The antibody in this tutorial covers a mostly nonpolar patch of ThiS, a sulfur carrier protein from Actinomycetes: an alanine-rich helix, the loop that follows it, and a nearby strand bearing charged side chains.

Target sequence: MTIEVNGTEREVPDGATVADVLAALALPTSGTAVALNGQVVPRNAHAATVVPAWARLEVLTAVQGG

Starting antibody Fv: VH: QVQLVQSGAEVKKPGSSVKVSCKASGYNFSYHTIHWVRQAPGQGLEWMGIISPGFGNTYYNQRFKGRVTITADESTSTAYMELSSLRSEDTAVYYCARAEFLGQNLSYWGQGTLVTVSS VL: DIVMTQTPLSLSVTPGQPASISCRSSQSLDDLESLHGFHWYLQKPGQSPQLLIYKVSNLASGVPDRFSGSGSGTDFTLKISRVEAEDVGVYYCMQRMDAIITFGQGTKLEIK

Predicted starting complex, target first:
Amino acid sequence: MTIEVNGTEREVPDGATVADVLAALALPTSGTAVALNGQVVPRNAHAATVVPAWARLEVLTAVQGG
Amino acid sequence: QVQLVQSGAEVKKPGSSVKVSCKASGYNFSYHTIHWVRQAPGQGLEWMGIISPGFGNTYYNQRFKGRVTITADESTSTAYMELSSLRSEDTAVYYCARAEFLGQNLSYWGQGTLVTVSS
Amino acid sequence: DIVMTQTPLSLSVTPGQPASISCRSSQSLDDLESLHGFHWYLQKPGQSPQLLIYKVSNLASGVPDRFSGSGSGTDFTLKISRVEAEDVGVYYCMQRMDAIITFGQGTKLEIK
Repeated sequence: MTIEVNGTEREVPDGATVADVLAALALPTSGTAVALNGQVVPRNAHAATVVPAWARLEVLTAVQGG
Repeated sequence: QVQLVQSGAEVKKPGSSVKVSCKASGYNFSYHTIHWVRQAPGQGLEWMGIISPGFGNTYYNQRFKGRVTITADESTSTAYMELSSLRSEDTAVYYCARAEFLGQNLSYWGQGTLVTVSS
Repeated sequence: DIVMTQTPLSLSVTPGQPASISCRSSQSLDDLESLHGFHWYLQKPGQSPQLLIYKVSNLASGVPDRFSGSGSGTDFTLKISRVEAEDVGVYYCMQRMDAIITFGQGTKLEIK
């Protein structure tokens, strides 16, 4: 399925979670802020949150201010 | 068939650098992370770092303190690991491995590259 | 940094007998991301490591069902119901947390 990560389209397997996508980006969950279609996804929900097709995922790291 | 084929063995002097290549085939190189793992003679596995080839992000084991650099070339589907300021304790077999997207397990491993550091 | 501690470090087993390998993490792996990042690998003599069990308890493709994995929290176990000669090698547990991977020190399985 196709999703958008920080403005870039990416193909990911169906059923991928937010945690799976962060791992594929080589990003730690600590110090990383995630929004899915404009809604904040807290760290404890990354592994349980399935990303829908055509979702817009915004990922910010602690190196960049919010 | 997913395949990871690494460059050949190297003999290096202390203080020099080594760059090991890992050519991937049989899958979309840009969508899976590549990890580097080493194994000193008679020792266990030590994780060195990860790269996301499609996004260029890297993350390193702090034990190497900036001596390791992992890069990827999407046009050749090849990942590289460079280790600088080599010491005798860096003598090891160096592996590349591809993570599965779901579950992040390392299902595909290269054949290993022996790097020997001796004076 | 999570430290993974395996016991025993060496195991000698009569063919047909069971074997059990323990892996203990230095901090709890109770959250779903940490638990899904726990795997077992086997390195047969002269070979690269190969995935054996993923996500604690799921057998990798081609792995016989005499292998099993279990655990939660800080304690994880790999079991072989009946050891065969082909099971010889070094078993490693692995944990992934925050893009960081840590391996256990390995358990060498031998046939006596």

All structures and binding effects here are computed, and none has been tested by experiment. Antibody residues are marked heavy or light and numbered sequentially along each chain; unmarked residues belong to ThiS. Each design is compared with its parent, the best design so far.

## Design 1: CDR-H1 and the light chain

What does heavy S30->N + light L59->R + light M97->S do? Predicted binding is improved, and this becomes the parent. Heavy S30 only grazes R10 on the target strand, whereas heavy N30 hydrogen-bonds to it through the backbone. Neither light position makes steady contact, and light L32 and E33 lose contacts with A48 and T29, respectively. The new bond may help, but no mutation is tested separately.

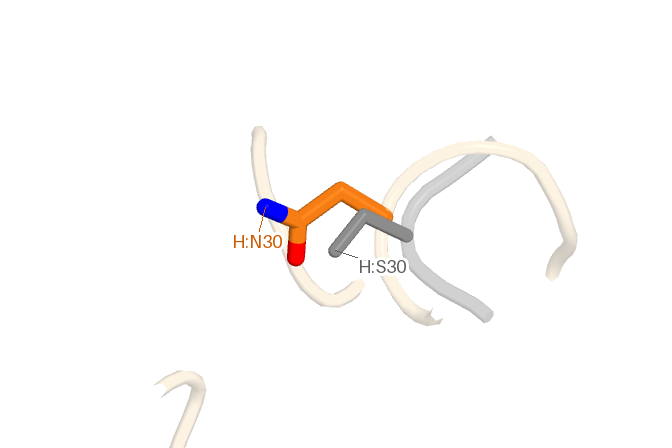
Heavy S30->N, old side chain gray and new orange, with no target residue (blue in other close-ups) near enough to draw. Throughout, dashed lines are the polar contacts of just the one model drawn; some don't hold up in repeat predictions, and the text doesn't count them.

## Design 2: Adding and removing aspartate

How does heavy Y31->D + light V56->L + light D98->Q fare? It is less likely to bind, by the model. Heavy Y31 rests against E11, which the shorter, like-charged aspartate hardly reaches. Light Q98 still holds the P28–S30 loop but bonds to the backbone of S30 instead of its side chain. Light position 56 makes no steady contact, so the other two are likelier causes.

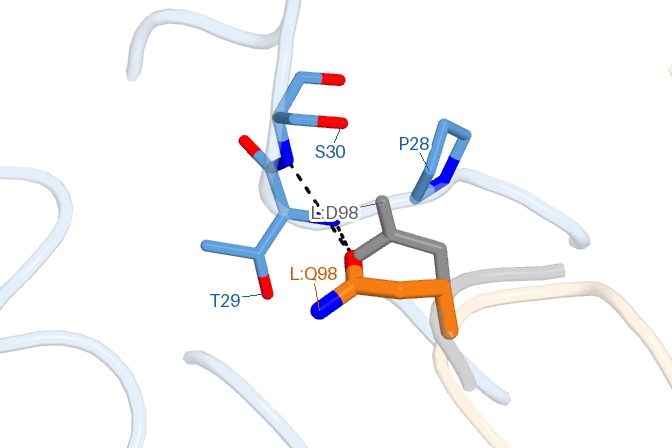
Light D98->Q with target P28, T29 and S30.

## Design 3: An amide in CDR-L3

Does removing a charge with light D98->N matter? Predicted binding is essentially unchanged, and the parent stays. The similarly shaped asparagine still lies against P28 and hydrogen-bonds to T29 and S30, while light E33 gains a bond to T29. Hydrogen bonding seems to matter more here than charge.

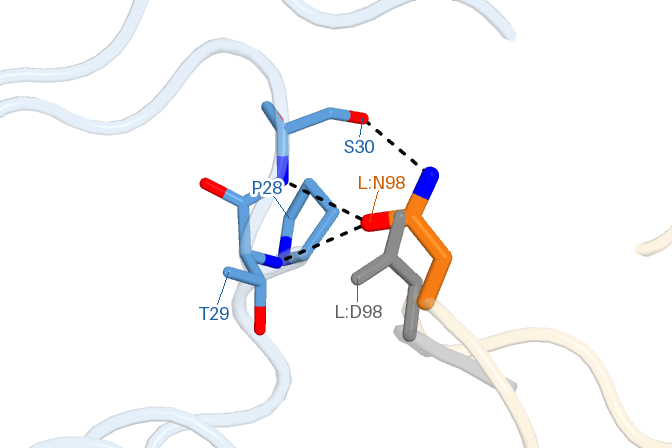
Light D98->N with target P28, T29 and S30.

## Design 4: Aromatics in both CDR3 loops

What about heavy F101->A + light L32->E + light R96->Y? The combination is predicted to boost binding and becomes the parent. Heavy F101 spans V12, P13, D20, V21 and A24, while alanine reaches only P13. Light Y96 takes over the arginine's contact with A23, and light E32 just brushes A47. Tyrosine may suit the nonpolar A23 better, but the contacts do not readily explain the gain.

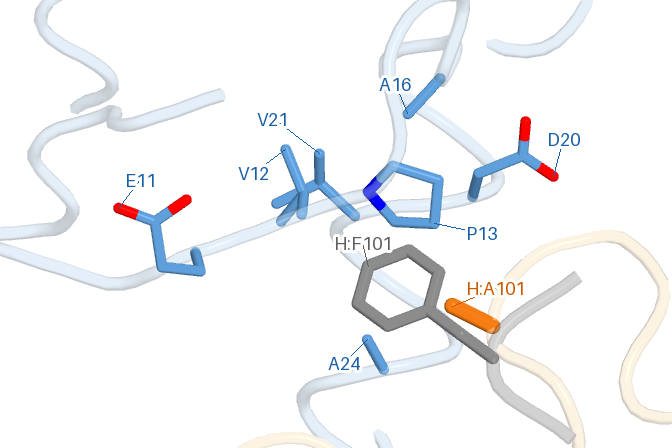
Heavy F101->A with target V12, P13, D20, V21 and A24.

## Design 5: Proline in CDR-H2

How does the model treat heavy N57->P? Predicted binding is sharply reduced. Heavy N57 touches A26 and hydrogen-bonds to its backbone, just past the helix. Proline cannot supply that bond and may distort the loop, although the variant has no reliable modeled pose to confirm this.

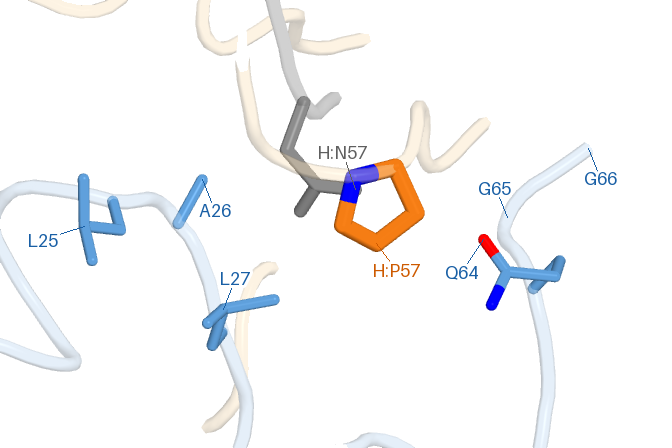
Heavy N57->P with target L25, A26 and L27.

## Design 6: Tryptophan in CDR-H1

What follows from enlarging a ring with heavy Y31->W? The design is far less likely to bind, by the model. Tyrosine lies along R10 and E11, but tryptophan settles on the patch around V12, P13, V21 and A24. Despite new contacts elsewhere, heavy A101 and L102 lose P13, and heavy N30 loses its bond to R10. The ring appears to gain its place at its neighbors' expense.

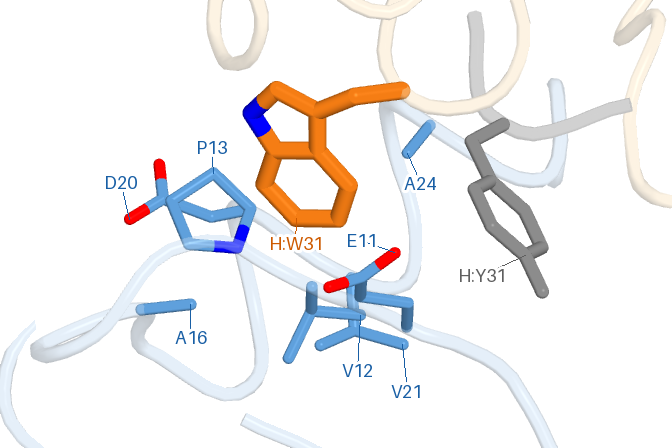
Heavy Y31->W with target E11, V12, P13, V21 and A24.

## Design 7: Methionine in CDR-H3

What is the effect of heavy Q104->M? It is predicted to diminish binding greatly. Both side chains touch A23 on the helix, and the only contact lost is between light E33 and A19. Methionine lacks glutamine's polar amide, but the contacts leave so large a drop unexplained.

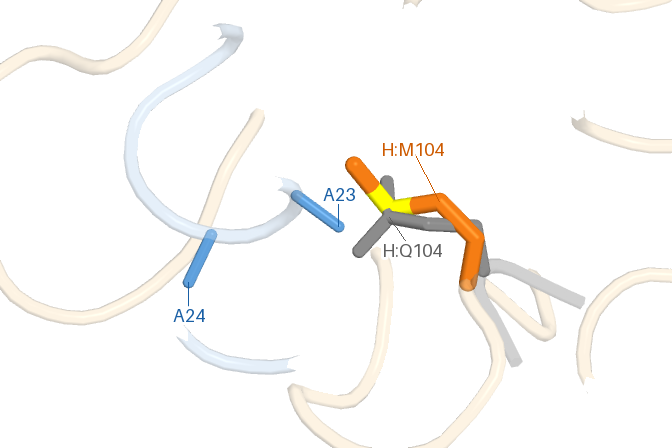
Heavy Q104->M with target A23 and A24.

## Design 8: Resizing hydrophobic side chains

Where does heavy Y31->W + heavy I50->V + heavy F55->I lead? Predicted binding is reduced. This time the tryptophan stays on R10 and E11. In CDR-H2, heavy V50 keeps A26, heavy I55 keeps L25 but gives up L27, and the heavy N57 bond shifts from the backbone of A26 to that of L25. Thinner packing past the helix may contribute.

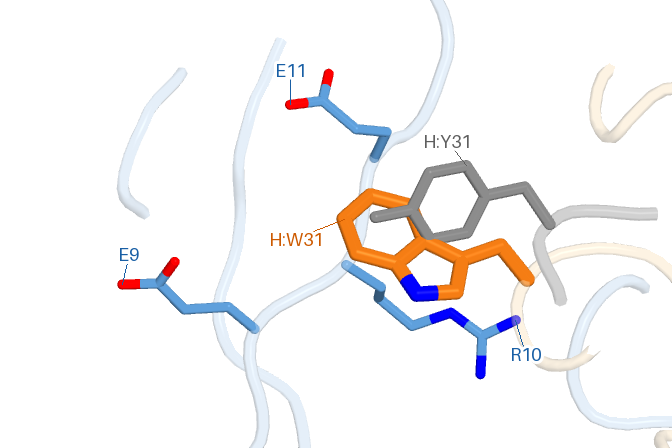
Heavy Y31->W with target E9, R10 and E11.

## Design 9: Methionine in CDR-H2

What happens with a flexible replacement, heavy N57->M? Binding becomes much less likely, by the model, which cannot place the antibody with confidence. Methionine imposes none of proline's backbone constraints, yet it too lacks the amide that bonds to A26. That shared loss suggests the bond matters.

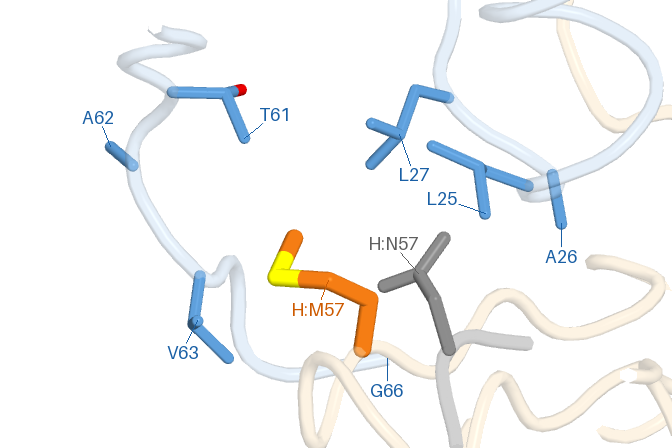
Heavy N57->M with target L25, A26 and L27.

## Design 10: Exchanging polar and nonpolar groups

How does heavy T58->Q + heavy L102->Q + light E33->L compare? Predicted binding is greatly reduced, with no dependable pose. In the parent, heavy L102 covers P13, A16 and D20, light E33 touches A19 and bonds to T29, and heavy T58 is peripheral. Making the leucine polar or removing the glutamate's bond could each be costly.

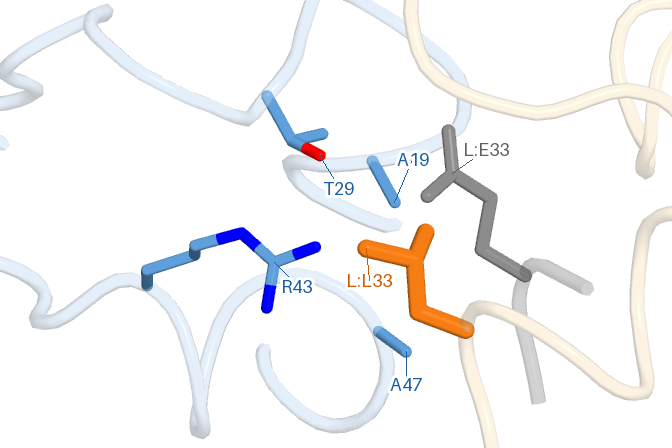
Light E33->L with target A19, T29, R43 and A47.

## Design 11: CDR-H2 with CDR-H3

What comes of heavy F55->Y + heavy A101->V + heavy Q104->M? Predicted binding is about unchanged, so the parent stays. Heavy Y55 preserves the ring contacts with L25 and L27, and heavy V101 reaches D20 and A24 as well as P13. Heavy M104 keeps A23, while light E33 again loses A19. Since the methionine alone is costly, its companions apparently compensate, perhaps through the valine's added packing.

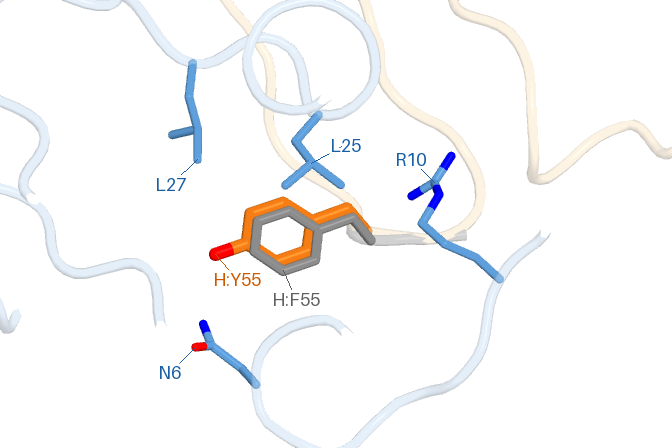
Heavy F55->Y with target N6, R10, L25 and L27.

## Design 12: Three loops together

And heavy N57->V + heavy A101->F + light D98->Q? This set is predicted to diminish binding severely, and its pose is uncertain. Phenylalanine offers more surface near P13, and glutamine lengthens the side chain facing T29 and S30. Valine cannot make the asparagine's bond to A26, which makes it the main suspect given designs 5 and 9.

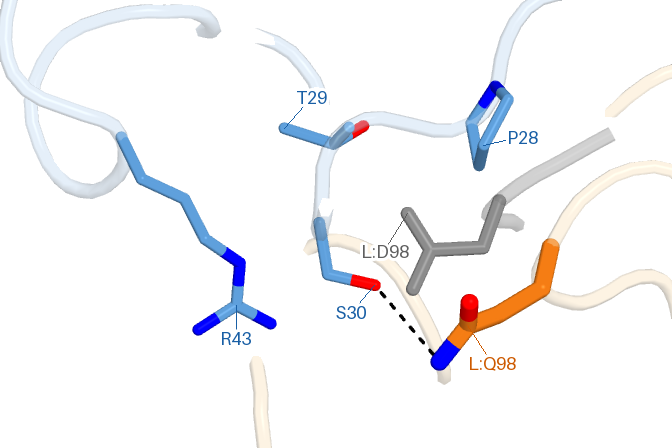
Light D98->Q with target P28, T29, S30 and R43.

## Design 13: Around the end of the helix

What does heavy T33->I + heavy S52->N + heavy F55->R bring? The model finds it far less likely to bind and gives no trustworthy pose. In the parent, heavy T33 touches A24, heavy S52 bonds to the A24 backbone, and heavy F55 covers L25 and L27. Larger residues may crowd the helix end, and arginine is probably a poor partner for leucines.

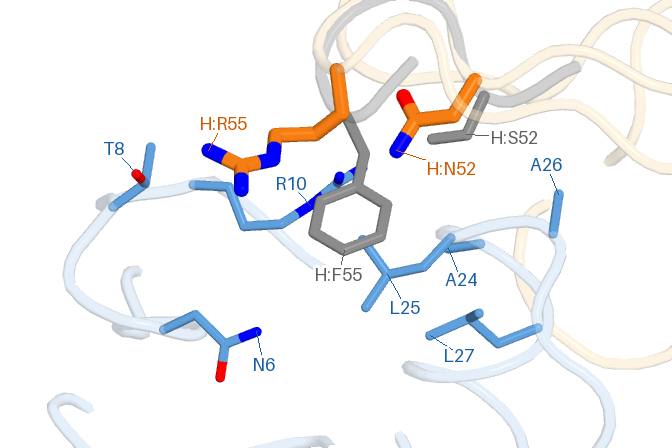
Heavy F55->R and heavy S52->N, laid onto the parent's pose, with target R10, A24, L25, A26 and L27.

## Design 14: A charge in CDR-H2

What if the only mutation is heavy S52->D? Predicted binding is strongly reduced. Aspartate keeps L25 and forms a salt bridge with R10, but gives up the serine's bond to the A24 backbone. Heavy N30 loses R10, heavy F55 leaves L27 for V5 and T8, and the heavy N57 bond moves to L25. The salt bridge seemingly cannot repay this rearrangement.

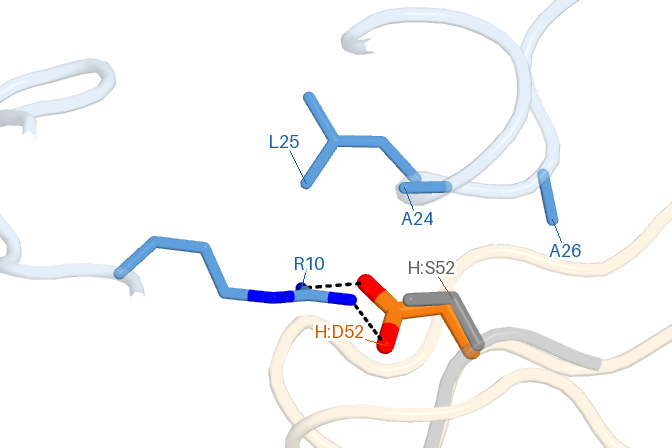
Heavy S52->D with target R10, A24, L25 and A26.

## Design 15: Phenylalanine in CDR-H3

How does heavy A101->F do on its own? It is more likely to bind, by the model, and becomes the parent. Where alanine touches only P13, the ring also covers V12, D20, V21 and A24, plausibly burying more nonpolar surface between strand and helix. Heavy Y31 trades R10 for P13. The gain in design 4 therefore probably comes from one or both light mutations, despite the alanine.

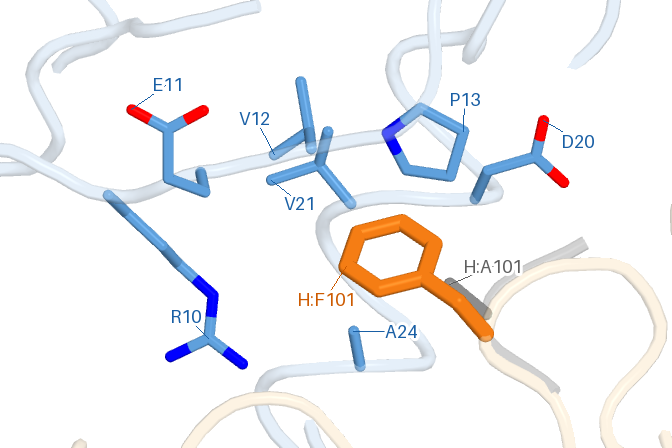
Heavy A101->F with target V12, P13, D20, V21 and A24.

## Design 16: Across the heavy loops

What results from heavy Y31->D + heavy N57->Q + heavy Q104->M? Together they are predicted to diminish binding greatly. Heavy D31 only skims R10 and E11, losing the tyrosine's packing. Heavy Q57 touches A26 and L27 without the backbone bond, suggesting that the amide's reach matters. Heavy M104 keeps A23, while light E33 loses A19. Any of the three may contribute.

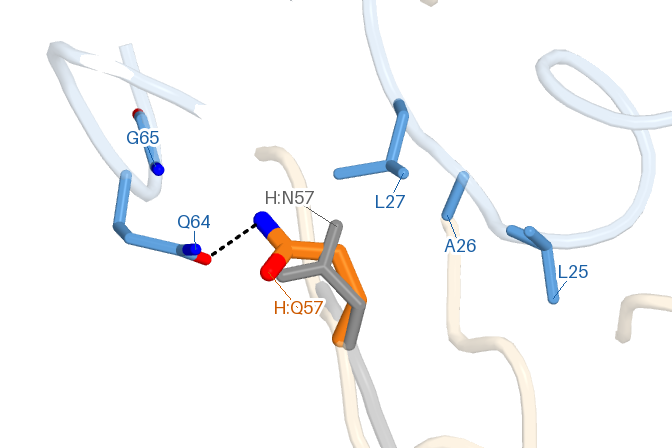
Heavy N57->Q with target L25, A26 and L27.

## Design 17: Valine in CDR-L3

Does light I101->V make a difference? Predicted binding is effectively unchanged, and the parent is kept. Neither side chain contacts ThiS steadily, which may be why one carbon fewer is tolerated.

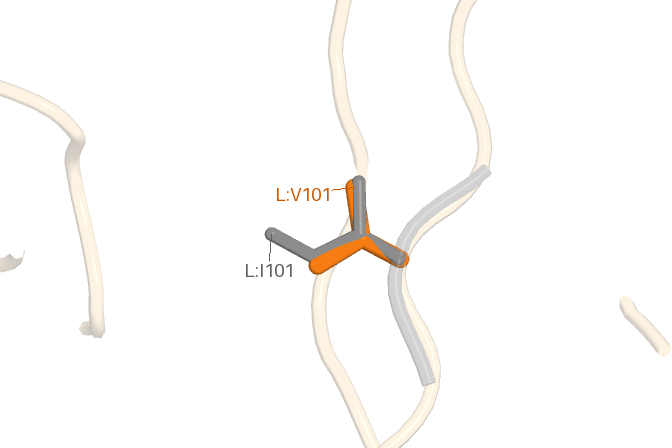
Light I101->V, with no target residue near enough to draw.

## What ThiS wants from a binder

Design 15 is the best overall, with a confidently modeled interface and much better predicted binding than the start. It carries heavy S30->N + light L32->E + light L59->R + light R96->Y + light M97->S.

Final sequence: VH: QVQLVQSGAEVKKPGSSVKVSCKASGYNFNYHTIHWVRQAPGQGLEWMGIISPGFGNTYYNQRFKGRVTITADESTSTAYMELSSLRSEDTAVYYCARAEFLGQNLSYWGQGTLVTVSS VL: DIVMTQTPLSLSVTPGQPASISCRSSQSLDDEESLHGFHWYLQKPGQSPQLLIYKVSNRASGVPDRFSGSGSGTDFTLKISRVEAEDVGVYYCMQYSDAIITFGQGTKLEIK

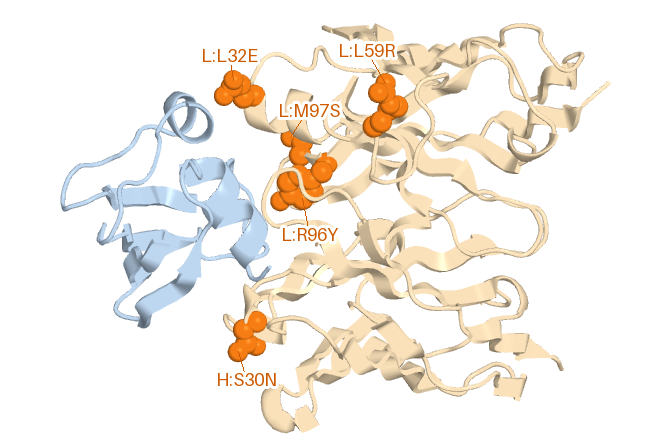
The final complex, with ThiS pale blue, the antibody pale orange and side chains that differ from the start as orange spheres.

The predictions favor short, neutral hydrogen-bonding residues at the end of the target helix: heavy S52 for the A24 backbone and heavy N57 for that of A26. Around them they favor nonpolar cover, with heavy F101 between strand and helix, heavy L102 alongside, and an aromatic ring at heavy 55 over L25 and L27.

Along the strand, the preferred pair is heavy N30 and Y31, and over A23 it is heavy Q104 and light Y96, though heavy N30 and light Y96 are tested only alongside other mutations. The P28–S30 loop accepts aspartate or asparagine at light 98.

The predictions argue against replacing heavy N57, putting aspartate at heavy 52, enlarging heavy Y31 to tryptophan, shrinking heavy F101 to alanine, or introducing heavy M104 alone. On this surface, they favor keeping the existing backbone bonds over adding contacts that displace them.